# Mutating an antibody against a winged helix-turn-helix regulator

The target was a winged helix-turn-helix transcriptional regulator from a Leptospiraceae bacterium: MRPKRTDLSEGELDEVFHALADGTRRKMLQMMAAGPCRVGDFTEQFSITAPAISRHLRVLERSGLIRRTVTGRNHQISLRPNALLGIDQWLRQYSAFWEGNLDSLEKYVLKKKNTRK

The starting antibody Fv, numbered sequentially along each chain, was: VH: QVQLVQSGGGVVQPRRSLRLSCAASGFTFSIYTMHWVRQAPGKGLEWVAVILAVGGFTYYADSVKGRFTVSRDNSKNTLYLQMNSLRAEDTSVYYCARAGVYVSDSDYYYYYLDTWGQGTLVTVSS VL: QPVLTQPPSASGSPGQRVTISCSGSSSDIDGSTVNWYQQLPGTAPKLLIYSNNKRPSGVPDRFSGSKSGTSASLAISGLQSEDEAVYYCAANPYENSLTVVFGGGTKLTVL

Every structure and outcome here came from comparing computer predictions, and none was measured.

## The heavy-chain loops around target D88

The first design changed heavy T to I at position 33 and heavy Y to Q at position 59, and was predicted to bind far less strongly than the start. Heavy T33 had hydrogen-bonded to target D88, while heavy Y59 rested against target A33, L79 and P81. Losing the threonine hydroxyl or the aromatic ring could have been costly, but no reliable pose emerged to show this. The start remained the template, the best design so far and the base for the next mutations.

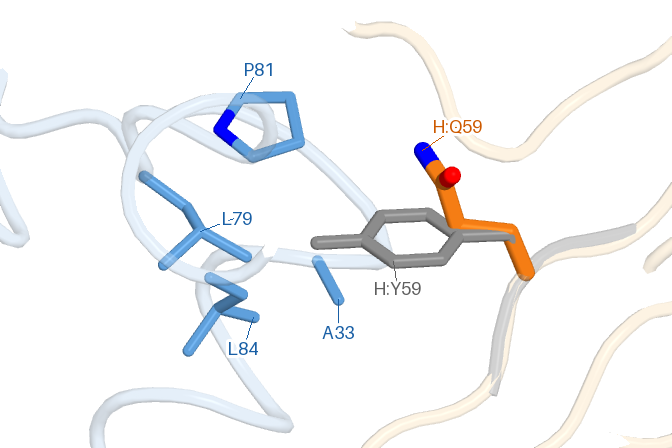
Heavy Y to Q at position 59, overlaid on the template's pose near target A33, L79, P81 and L84, with the old side chain gray, the new one orange and target residues blue. Only one of the repeated predictions is pictured each time, with dashes for its possible hydrogen bonds; the text counts only contacts that most of the models share.

With heavy V to H at position 54 and heavy G to E at position 100 in place, predicted binding fell sharply. Heavy V54 had packed against target I87 and L91, a greasy patch that may suit polar histidine poorly. Heavy G100 had only grazed target R92. Glutamate can pair with arginine, but the complex was too uncertain to show such a pairing.

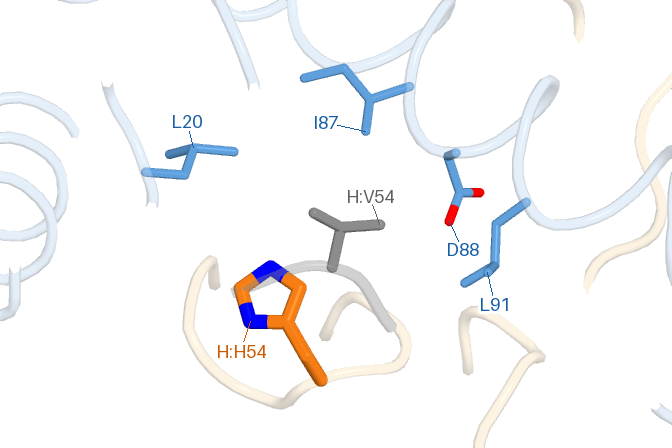
Heavy V to H at position 54, overlaid on the template's pose near target L20, I87, D88 and L91.

## The light chain and neighboring CDR-H3

The design with light S to V at position 26 and light N to Y at position 92 was predicted to roughly preserve affinity. Neither position held a steady target contact before or after. The pose shifted, bringing heavy Y108 and Y110 onto target P3 while parting heavy T28 from target E99, among other changes. Gains and losses may have canceled, and the template was kept.

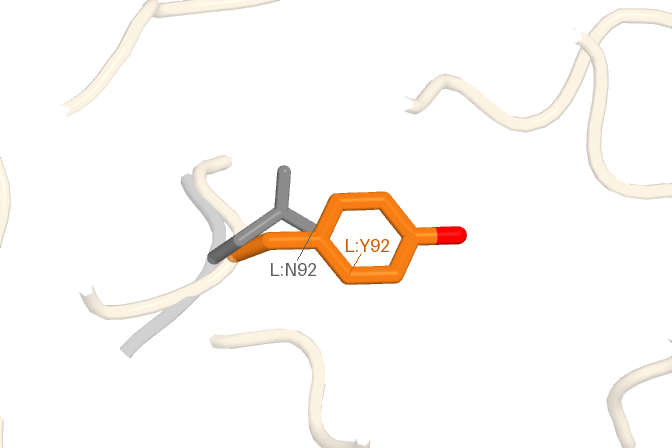
Light N to Y at position 92, with the old binder overlaid on the new pose and no target residue close enough to draw.

Given heavy Y to L at position 110 and light S to D at position 97, the antibody was expected to bind much less strongly. Heavy Y110 had no stable contact, and light S97 had bonded to target N82 through its backbone, which aspartate could also do. With no trustworthy new pose, the contacts left this drop unexplained.

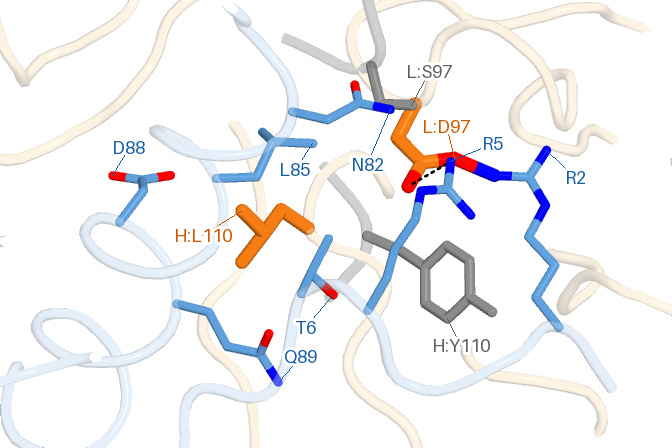
Light S to D at position 97 and heavy Y to L at position 110, with target residues including R2, R5, N82 and L85.

With heavy T to W at position 33 and heavy Y to D at position 110, modeled binding fell steeply. The new placement was uncertain, but tryptophan is far bulkier than threonine and lacks the hydroxyl that had reached target D88. Heavy Y110 might also have supported its own loop without steadily touching the target.

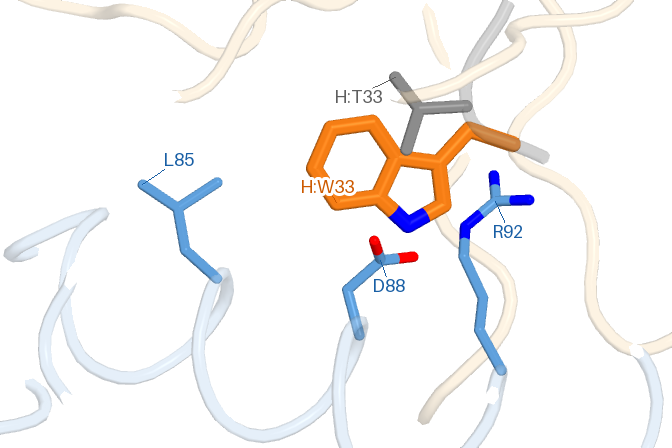
Heavy T to W at position 33, beside target L85, D88 and R92.

Pairing heavy Y to Q at position 108 with light L to V at position 98 was computed to lower affinity greatly. Heavy Y108 had merely brushed target R5, whereas light L98 had nestled against target P81, L84 and L85. The shorter valine may have fallen short of that hydrophobic patch, though there was no dependable pose to check.

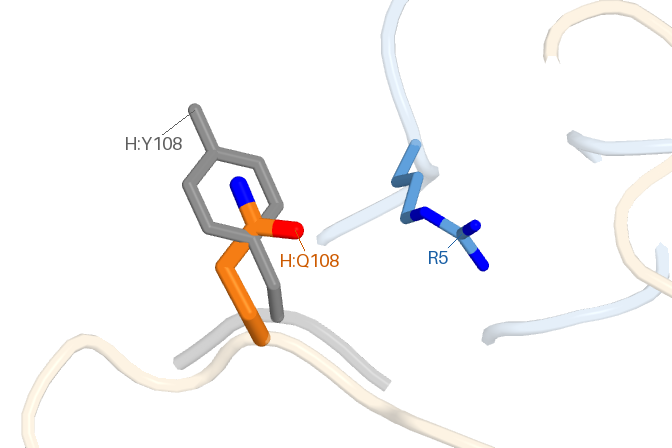
Heavy Y to Q at position 108, overlaid on the template's pose near target R5.

## Around target Q30, P81 and N82

After mutation of heavy Y to W at position 59 and light N to D at position 96, the antibody was predicted to bind far more weakly. Both original residues had leaned on target P81, and their replacements could not be placed reliably. A larger ring may have crowded this spot, or a new charge may have sat badly beside the nonpolar proline.

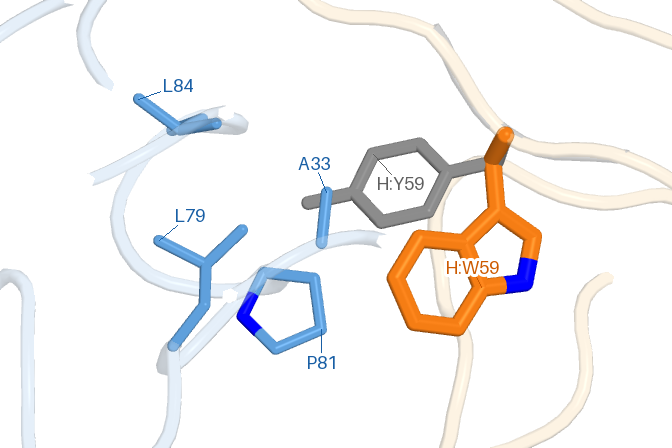
Heavy Y to W at position 59, overlaid on the template's pose near target A33, L79, P81 and L84.

With heavy T to N at position 58 and light S to Y at position 32 in place, predicted binding fell. Heavy T58 had hydrogen-bonded to target Q30 through both backbone and side chain, while light S32 had no regular partner. Asparagine is also polar, but its different reach may have spoiled that arrangement. The new contacts were unresolved.

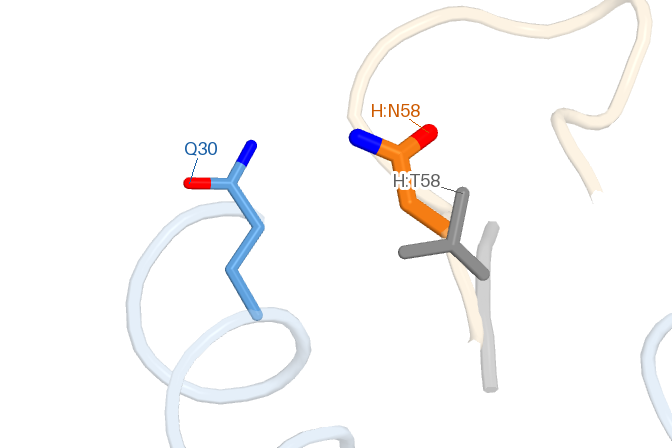
Heavy T to N at position 58, beside target Q30.

The design combining heavy Y to R at position 59 and heavy Y to L at position 109 was modeled as affinity-lowering. It gave no convincing pose, and it lacked two rings: one that had lain on target A33, L79 and P81, and another that had covered target L85, G86 and Q89. Flat aromatic faces may fit these surfaces better than the replacements did.

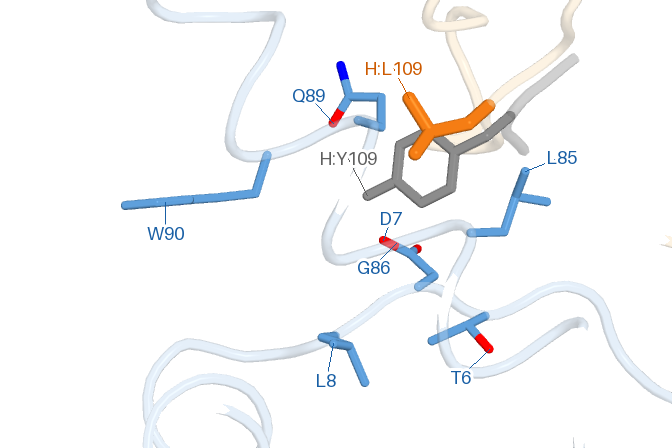
Heavy Y to L at position 109, overlaid on the template's pose near target residues including L85, G86, Q89 and W90.

Carrying heavy Y to F at position 108 and light S to M at position 97, the antibody was expected to bind less strongly. Each mutation removed a hydroxyl, one near target R5 and the other near target N82. These polar surroundings may favor polar side chains, but the new geometry was uncertain. The start was still the template.

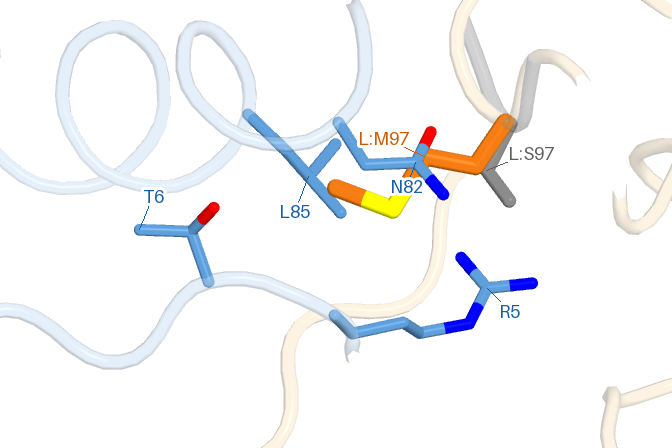
Light S to M at position 97, overlaid on the template's pose near target R5, T6, N82 and L85.

## CDR-H2 and CDR-H3 along the target helix

With heavy G to I at position 55 and heavy V to Y at position 101 in place, predicted binding rose sharply. Heavy G55 had made no lasting contact, but isoleucine packed against target L84 and D88 and bonded to D88 through its backbone. Heavy Y101 lay against target R92, where valine had touched both Q89 and R92.

The pose also moved. The backbones of heavy A53 and V54 gained hydrogen bonds to target D88, while heavy T33 lost its own. Added nonpolar surface and a reseated CDR-H2 may explain the gain, though neither mutation was tested alone. This design became the template.

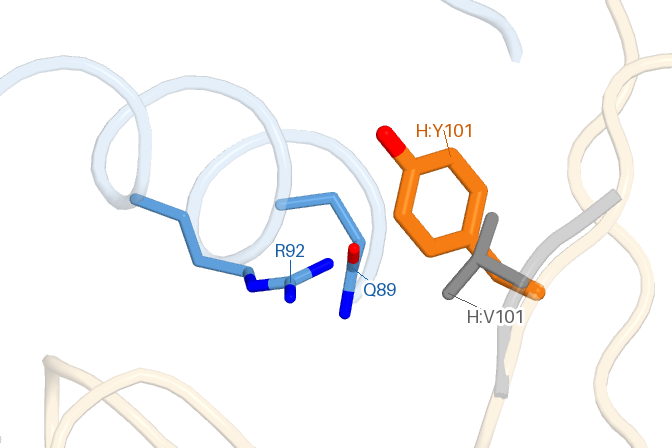
Heavy V to Y at position 101 near target Q89 and R92, with the old binder overlaid on the new pose.

Adding heavy A to I at position 53 and heavy Y to T at position 102 was predicted to enhance affinity greatly. Heavy I53 kept alanine's backbone bond to target D88 and added packing against D88 and R92, whose side chains offer carbon surface below their charged tips. Heavy T102 made a backbone hydrogen bond to target R5, where tyrosine had held no steady contact.

Elsewhere, heavy T28 gained a hydrogen bond to target E99 and heavy Y32 gained one to target R92, although heavy I55 let go of target D88. The pair probably improved the fit along the helix, and both mutations joined the template.

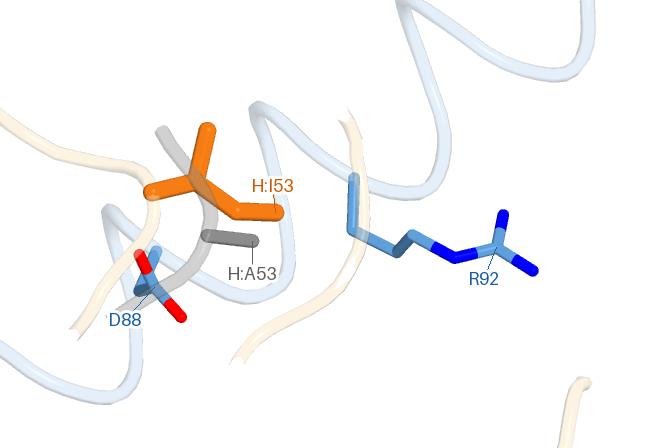
Heavy A to I at position 53, beside target D88 and R92.

## The loops facing target P81 through D88

When this template received heavy T to L at position 33 and light S to R at position 97, it was predicted to bind far less strongly. In the template, heavy T33 had regained its hydrogen bond to target D88, but leucine only skimmed target D88 and R92. Light R97 kept the backbone bond to target N82 and packed against it, yet lost serine's side-chain bonds to target R2 and N82. The pose shifted, and heavy T28 and Y32 lost their hydrogen bonds too. Both small hydroxyl side chains may have helped hold the alignment.

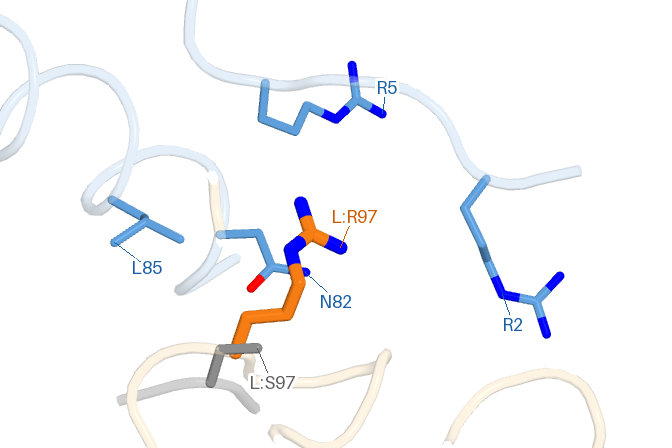
Light S to R at position 97, beside target R2, R5, N82 and L85.

With heavy G to Q at position 56 and light L to Q at position 98, computed binding dropped steeply. Heavy G56 had scarcely reached target Q30, and light L98 had packed against target P81 and L85. No firm pose emerged, but glutamine may have been too polar for that patch, or replacing glycine may have strained CDR-H2.

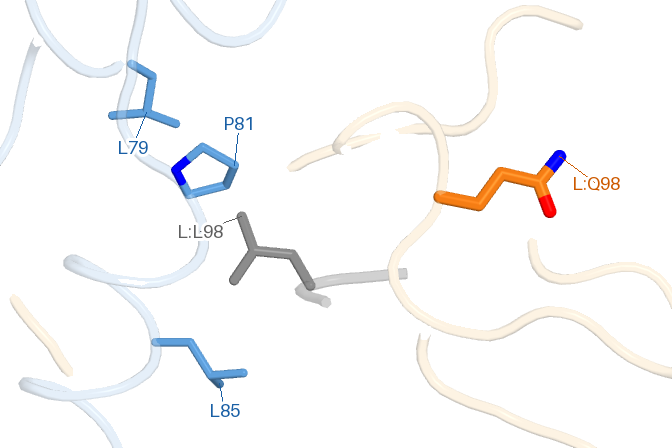
Light L to Q at position 98, overlaid on the template's pose near target L79, P81 and L85.

The design with heavy L to P at position 52 and light T to R at position 33 was predicted to be strongly affinity-lowering. Heavy L52 had rested on target L84 and D88, while light T33 had no consistent contact. Proline offers less reach and constrains the backbone, so it may have distorted CDR-H2, although the modeled complex was too unreliable to tell.

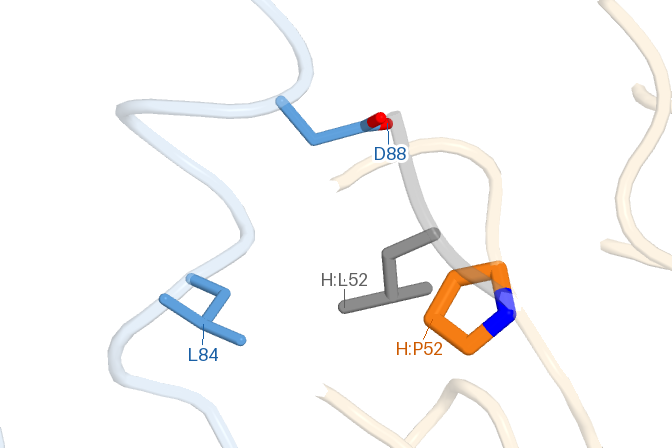
Heavy L to P at position 52, beside target L84 and D88.

## The whole interface

The best design carried four heavy-chain mutations: A to I at position 53, G to I at position 55, V to Y at position 101 and Y to T at position 102. It was predicted to bind far more strongly than the start, with a confidently modeled interface.

Its sequence was: VH: QVQLVQSGGGVVQPRRSLRLSCAASGFTFSIYTMHWVRQAPGKGLEWVAVILIVIGFTYYADSVKGRFTVSRDNSKNTLYLQMNSLRAEDTSVYYCARAGYTVSDSDYYYYYLDTWGQGTLVTVSS VL: QPVLTQPPSASGSPGQRVTISCSGSSSDIDGSTVNWYQQLPGTAPKLLIYSNNKRPSGVPDRFSGSKSGTSASLAISGLQSEDEAVYYCAANPYENSLTVVFGGGTKLTVL

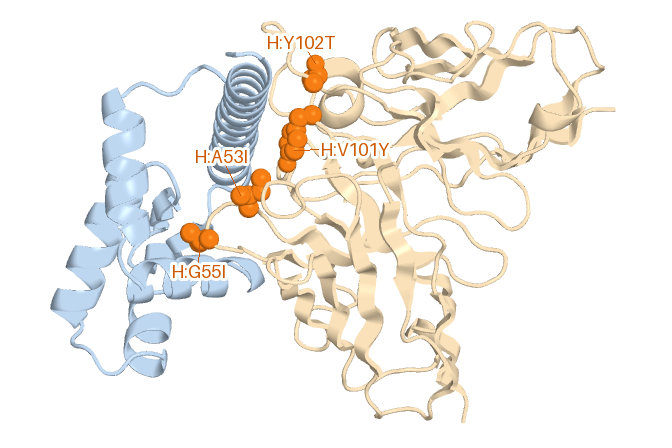
The final complex, with the target pale blue, the binder pale orange and side chains that differ from the start as orange spheres.

The predictions favored a hydrophobic CDR-H2 whose backbone could bond to target D88. Heavy L52, I53 and V54 lined the helix from target L84 to R92, heavy I55 ended up against target L20 and R26, and heavy F57 covered the patch around target L29 and L79. In CDR-H3, they favored aromatic heavy Y101 and Y109 against that helix, with heavy T102 presenting its backbone to target R5.

They also favored small hydroxyl side chains at heavy 33, heavy 58 and light 97, facing target D88, Q30 and N82 respectively, along with tyrosine at heavy 59 and leucine at light 98. Because mutations came in pairs, individual blame remained tentative. Still, the predictions argued against larger nonpolar residues at heavy 33, shorter or polar ones at light 98, proline at heavy 52, histidine at heavy 54, and replacing the tyrosines at heavy 108 to 110.